Recognition of a bacterial AraC effector-binding domain by a nanobody

The target is a bacterial protein containing an AraC effector-binding domain, and the sequence used here may be just one domain of it. The site combines a stretch near the N-terminus with strands and loops that include the C-terminal tail.

Target sequence: MKIILIALTIESVILNMEGAHLKIEEFKDVTIAYMRRTGDYGFKNKILMENFKEHLRKENLLNSNSIILGIALDNPADTDRDKLRYDVGLIVSGEPNTALDIRKIPDGMYAVFELPHTEQDVAAFWSNIEQLVGDLTVDKAKPMIERYSADKVAKHLCEFCIPLKTD

Starting nanobody, 119 residues: QVQLQESGGGLVQAGGSLRLSCAASGSTFGIKVMGWYRQAPGKLRELVAAINIFGEKQYADSVKGRFTISRDNAKNTVYLQMNSLKAEDTAVYYCNALQIRRRILHPYWGQGTQVTVSS

Co-folded model of the target and the binder:
Amino acid sequence: MKIILIALTIESVILNMEGAHLKIEEFKDVTIAYMRRTGDYGFKNKILMENFKEHLRKENLLNSNSIILGIALDNPADTDRDKLRYDVGLIVSGEPNTALDIRKIPDGMYAVFELPHTEQDVAAFWSNIEQLVGDLTVDKAKPMIERYSADKVAKHLCEFCIPLKTD
Amino acid sequence: QVQLQESGGGLVQAGGSLRLSCAASGSTFGIKVMGWYRQAPGKLRELVAAINIFGEKQYADSVKGRFTISRDNAKNTVYLQMNSLKAEDTAVYYCNALQIRRRILHPYWGQGTQVTVSS
Repeated sequence: MKIILIALTIESVILNMEGAHLKIEEFKDVTIAYMRRTGDYGFKNKILMENFKEHLRKENLLNSNSIILGIALDNPADTDRDKLRYDVGLIVSGEPNTALDIRKIPDGMYAVFELPHTEQDVAAFWSNIEQLVGDLTVDKAKPMIERYSADKVAKHLCEFCIPLKTD
Repeated sequence: QVQLQESGGGLVQAGGSLRLSCAASGSTFGIKVMGWYRQAPGKLRELVAAINIFGEKQYADSVKGRFTISRDNAKNTVYLQMNSLKAEDTAVYYCNALQIRRRILHPYWGQGTQVTVSS
């Protein structure tokens, strides 16, 4: 059967801005089952993600179509380290059979970047993000999202979904 | 500031053809790409085809070889020629335009037009 798509049906349109291609996706009605921690970002967020994945395995919620998100909800430049919120979430549809909290990801248009999942490439991405989004403006009212799908994780790739200002 | 007017949907037998049209009007300067999405009941909305201002086209894998997107520059109108239609093509089809003005992305959506493919 099945297919699908709990997984986000990823439908990127390519904008060509003077030879630079930018992938744009609409997120609409995307819902996650998630866990949250509060505290300084870093190693403990990695522990949260590993604990989350173990929980999903034990509850038989994880399959080859699953998409997991990492979401830094606060900017460390503006928020005390002990109040920084980080979510790890599984994209779900319908009424999932789970005791985890459920919430929506903000609807909107997102620029989607695929890169090798290494500390060096992730750091380079963040250093160059203004240039990478080009002639568009990041929506600072929405969090930036790390996205992990089984097929890309198997290739050592990850995606960053960057919310774009549309008003 | 941009209005999209869709037409061309309807009921058609499997194997048949339909042609959708979407005319953009209003403040159309800065539209970078126009295209078609579709949404079937119980499914998420998915990209079908898009064409940018340079004439570059993209298609969902499920429609390659059967659907053709084109643009009439003089009319600010995009067309979706849908051939060899299948039951799984049944959906509401939405025109979409992405405009950039002053570094802000402005998405516009049509009202949707129903396409129904019967056997």

Residues are numbered sequentially along each chain, with no antibody numbering scheme. All structures and binding effects described here are computed estimates, which only experiments could confirm.

At the start, the nanobody's CDR1 and CDR2 loops meet the target's Ser12 to Asn16. CDR3 lies against target Met109, the loop from Asp135 to Thr137 and the tail, while framework Arg45 forms a salt bridge with target Glu26. Each round mutates the baseline, the best design so far.

The first round combines Phe54Thr, Leu105Glu and His106Asn, and predicted affinity decreases sharply. In the baseline, CDR2's Phe54 rests on target Asn16. In CDR3, Leu105 packs against target Met109 and shares a backbone hydrogen bond with target Lys165, while His106 has no steady partner. The variant has no reliable pose. Placing a charge against methionine may be costly, but the three effects cannot be separated.

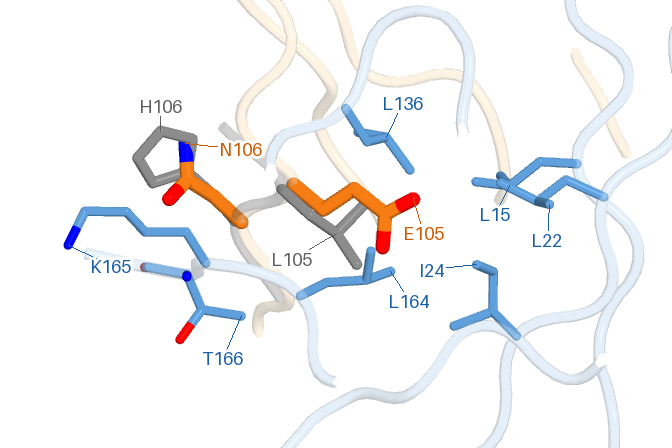
Leu105Glu and His106Asn laid onto the earlier pose near target Ile24, Leu136 and Lys165, with old side chains gray, new ones orange and target residues blue. Dashes in these pictures mark polar contacts in a single prediction; the description keeps to bonds found in a majority of the models.

Leu105Gln, made alone, also ranks far worse and leaves the pose uncertain. Glutamine is uncharged and could in principle keep the backbone bond to target Lys165, so the likely problem is a polar amide where leucine offered hydrocarbon to target Met109.

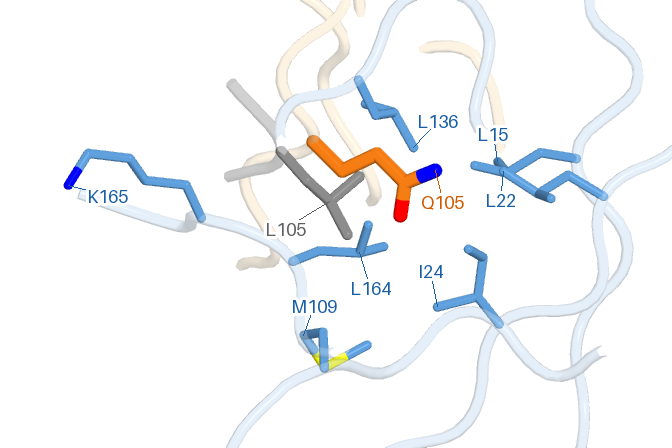
Leu105Gln laid onto the earlier pose among target Ile24, Met109 and Leu136.

Leu105Tyr is predicted to diminish binding greatly. No dependable placement emerges to replace leucine's contact with target Met109. Tyrosine has ample nonpolar surface, but its rigid ring and hydroxyl may not fit, suggesting that shape matters along with hydrophobicity.

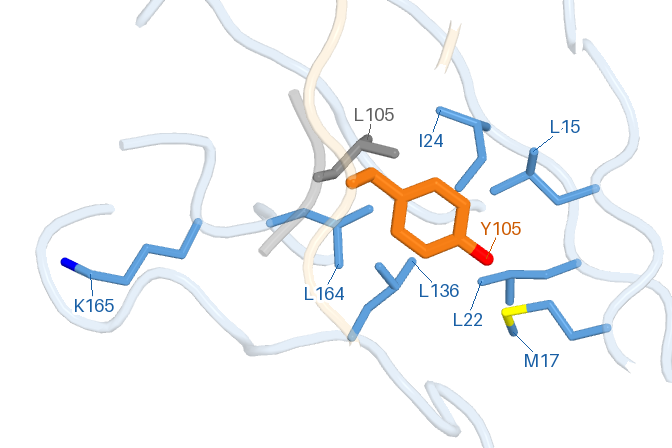
Leu105Tyr laid onto the earlier pose near target Leu22, Ile24 and Leu136.

With Asn52Asp and Glu56Phe together in CDR2, predicted affinity is essentially unchanged. Position 52 grazes target Asn16 before and after, while position 56 trades a hydrogen bond to that residue for packing on target Ile14. The nanobody's Gln58 also gains contact with Ile14, and its Lys32 replaces Val33 against target Leu15. Gains and losses may cancel, and the baseline stays.

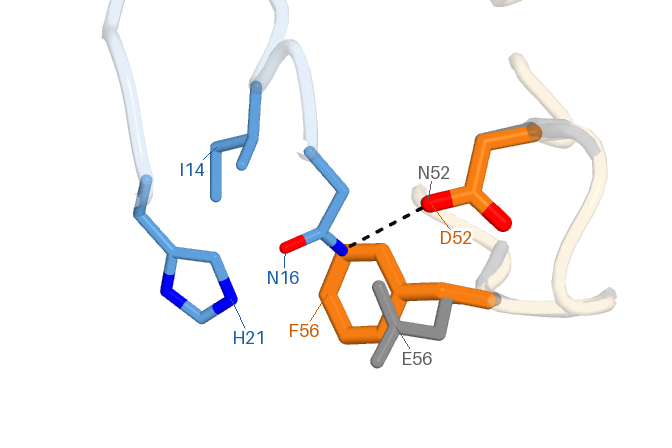
Asn52Asp and Glu56Phe with target Ile14, Asn16 and His21.

Phe54Leu ranks about level with the baseline and is not adopted. Leucine leans on target Asn16 as phenylalanine does, so this contact does not appear to need an aromatic ring.

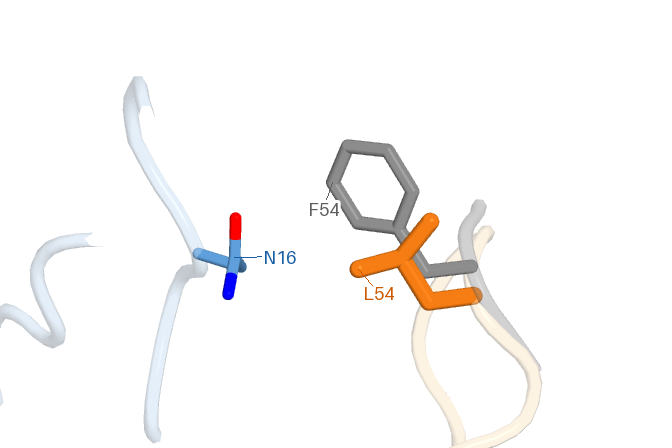
Phe54Leu beside target Asn16.

Pairing Asn52Gly with Leu98Met causes a large decrease in predicted affinity, and the pose becomes doubtful. Baseline Asn52 hardly reaches target Asn16, whereas Leu98 in CDR3 packs on target Met109. Glycine could loosen CDR2, or unbranched methionine could fill leucine's space poorly; this round cannot distinguish the two.

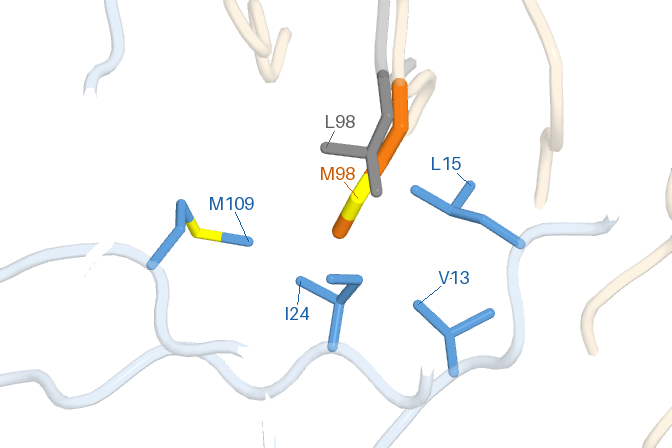
Leu98Met near target Val13, Leu15, Ile24 and Met109.

The combination of Phe54Gly, Glu56Phe and Leu98Ala ranks far worse. It removes the side chains that pack on and hydrogen-bond to target Asn16 and shortens one that meets target Met109. The nanobody finds no convincing position, perhaps because two parts of the interface are disturbed at once, though no single mutation can be blamed.

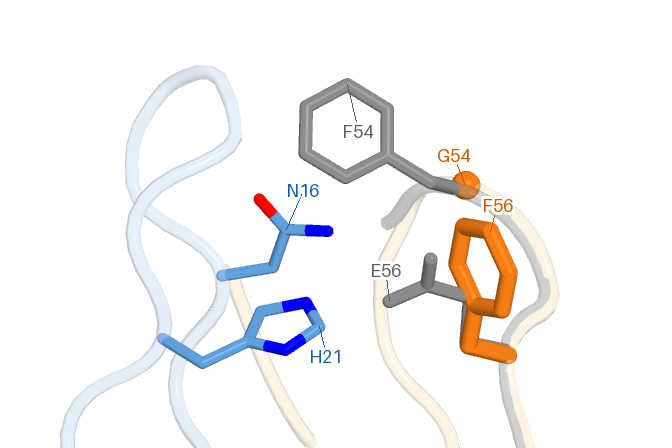
Phe54Gly and Glu56Phe laid onto the earlier pose near target Asn16 and His21.

Ile104Thr with Leu105Thr is predicted to diminish binding severely, again without a settled pose. In the baseline, Ile104 lies along target Lys165, Thr166 and Asp167, and Leu105 meets target Met109. Two smaller, more polar side chains probably cover these surfaces less well. The other replacements of Leu105 suggest that its loss could suffice, so the importance of Ile104 remains open.

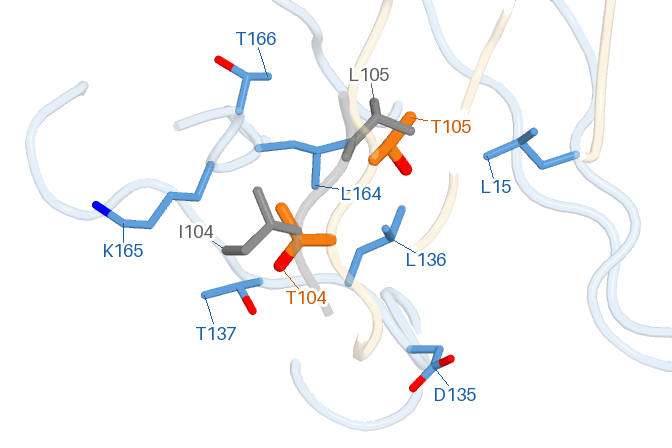
Ile104Thr and Leu105Thr laid onto the earlier pose near target Leu136, Lys165 and Thr166.

Under Leu98Ile alone, predicted affinity decreases steeply and no trustworthy pose is found. Isoleucine matches leucine in size and nonpolar character but branches closer to the backbone. The packing against target Met109, or the conformation of CDR3, therefore seems to depend on leucine's shape, consistent with the methionine and alanine variants.

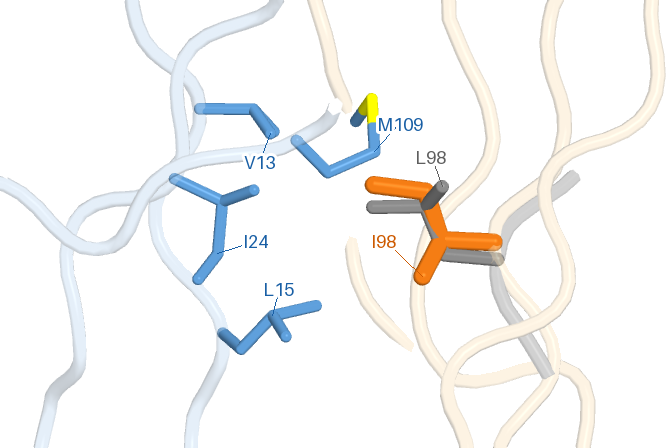
Leu98Ile near target Val13, Leu15, Ile24 and Met109.

Asn52Asp on its own is predicted to boost binding and becomes the baseline. Aspartate, like asparagine, only brushes target Asn16, while the nanobody's Lys32 takes over from Val33 against target Leu15. These contacts do not clearly explain the gain. Comparison with the fourth round suggests that Glu56Phe offsets the benefit in that setting.

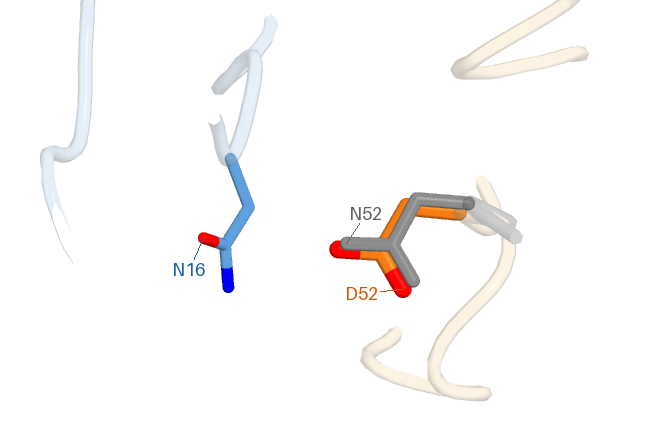
Asn52Asp beside target Asn16.

Arg103Tyr, in CDR3, ranks far worse than the new baseline and yields no reliable pose. Arg103 packs and forms a salt bridge with target Asp135, hydrogen-bonds to the backbone of target Leu136, and pairs through its own backbone with target Thr137. Tyrosine lacks the positive charge and multiple hydrogen-bond donors that probably suit arginine to this acidic loop.

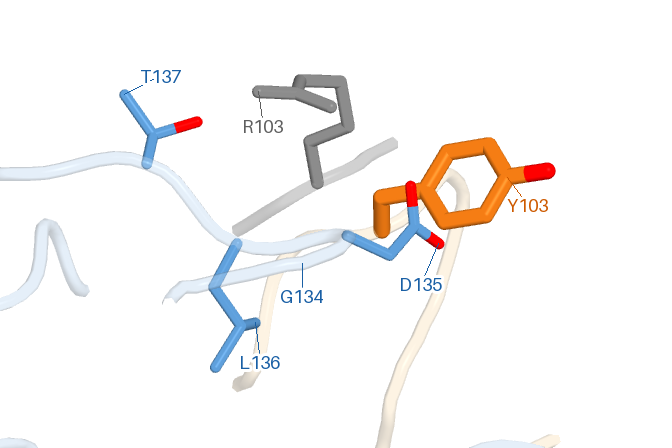
Arg103Tyr laid onto the earlier pose beside target Gly134 to Thr137.

Lys32Ala, in CDR1, brings a large decrease in predicted affinity. Baseline Lys32 packs against target Leu15, presumably through its hydrocarbon stem, and the variant cannot be placed with confidence. Alanine may be too short to support this contact or the surrounding loop.

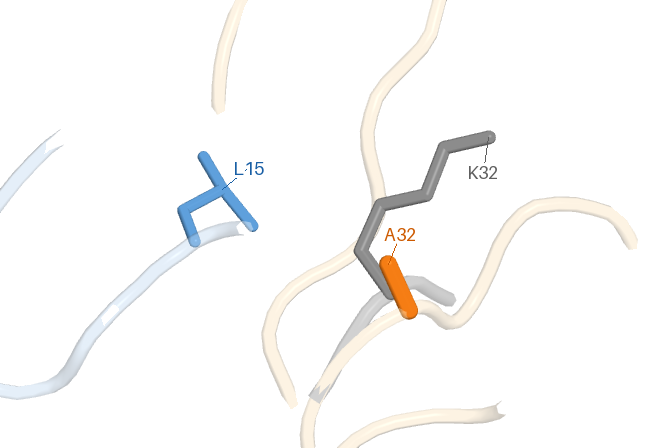
Lys32Ala laid onto the earlier pose near target Leu15.

When Lys32Gln, Val33Phe and Glu56Phe are made together, predicted affinity increases, and all three are carried forward. The pose shifts. Gln32 has no steady target contact, so lysine's packing on target Leu15 is dispensable in this arrangement. Val33 only skims target Val13 to Leu15, but Phe33 packs on target Leu22 and Ile24, nonpolar partners well suited to its ring. Phe56 packs on target His21, which glutamate scarcely reaches.

The nanobody's Leu47, Phe54 and Gln58 lose contacts with target Val13, Asn16 and Ser12, respectively. In exchange, framework Tyr37 packs on target Glu26 and hydrogen-bonds to its backbone, and framework Leu44 meets target Asp29. The gain plausibly reflects this new seating as a whole and cannot be assigned to one mutation.

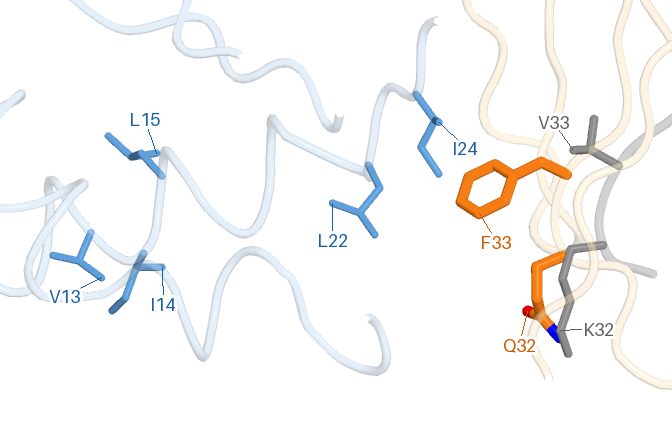
Val33Phe and Lys32Gln with target Val13 to Leu15, Leu22 and Ile24.

Ile53Arg with Phe54Ala ranks better and becomes the baseline. Neither isoleucine nor arginine at this CDR2 position contacts the target steadily, and Ala54 just grazes target His21 where Phe54 has no stable partner. Removing two unengaged hydrophobic side chains might help, but the contacts give no clear explanation.

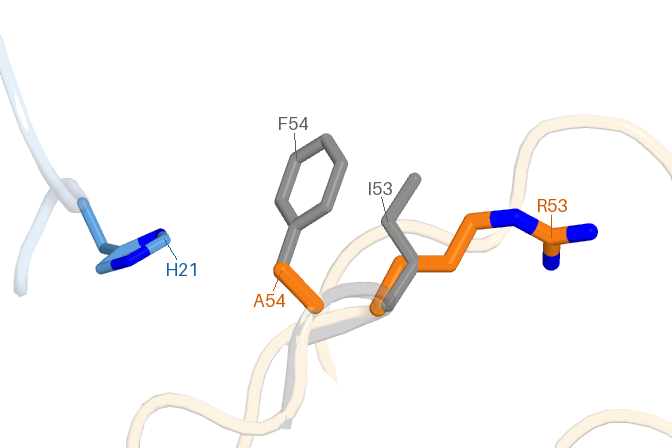
Ile53Arg and Phe54Ala near target His21.

Pro107Glu is predicted to diminish binding greatly, leaving the pose unresolved and the baseline in place. Pro107 packs on target Met109 and Thr166 and restricts the CDR3 backbone. Glutamate probably sacrifices both packing and rigidity, and its charge may be unwelcome near target Glu26.

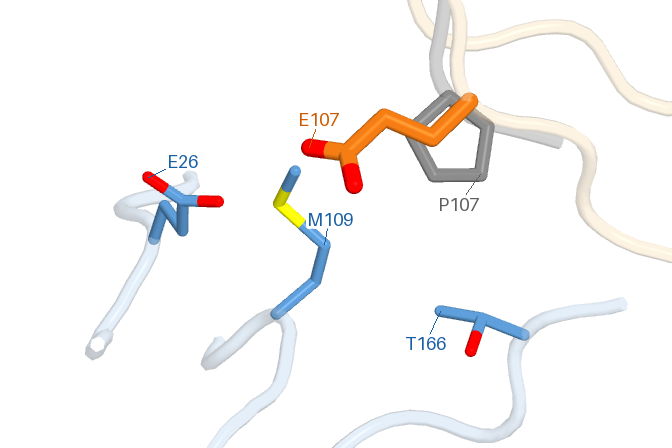
Pro107Glu laid onto the earlier pose near target Glu26, Met109 and Thr166.

The best design overall carries Lys32Gln, Val33Phe, Asn52Asp, Ile53Arg, Phe54Ala and Glu56Phe. It ranks far better than the start, and its interface is predicted with confidence.

Final nanobody: QVQLQESGGGLVQAGGSLRLSCAASGSTFGIQFMGWYRQAPGKLRELVAAIDRAGFKQYADSVKGRFTISRDNAKNTVYLQMNSLKAEDTAVYYCNALQIRRRILHPYWGQGTQVTVSS

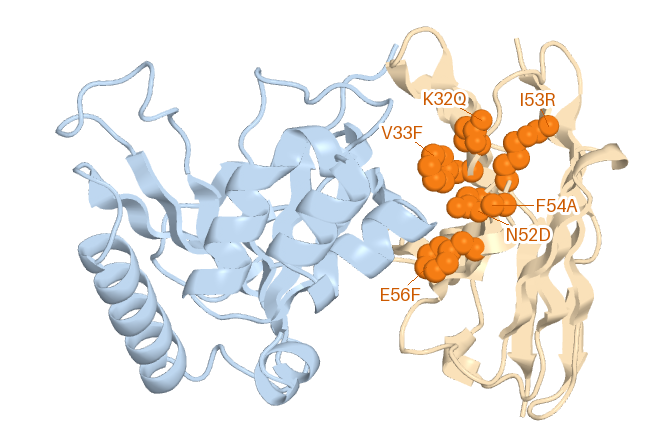
The final complex, with the target pale blue, the nanobody pale orange and side chains that differ from the start as orange spheres.

For this target, the predictions favor leucine at nanobody positions 98 and 105. Both finally pack on target Ile24 and Met109, with Leu105 also reaching target Leu136 and Leu164 and pairing its backbone with the target's tail. They also favor arginine at 103 against the target's Asp135 loop and proline at 107 against target Met109 and Thr166. Ile104, never mutated alone, covers the tail, while framework Tyr37, Arg45 and Trp109 engage target Glu26.

In CDR1 and CDR2, the favored combination has aromatic rings at 33, against target Leu22 and Ile24, and at 56, against target His21, to which the nanobody's Asp52 now hydrogen-bonds. Positions 53 and 54 need no hydrophobic bulk in this pose. The predictions argue against polar or bulky replacements at 105, altered branching at 98, loss of the charge at 103, an acid at 107 and, at least in the earlier pose, alanine at 32.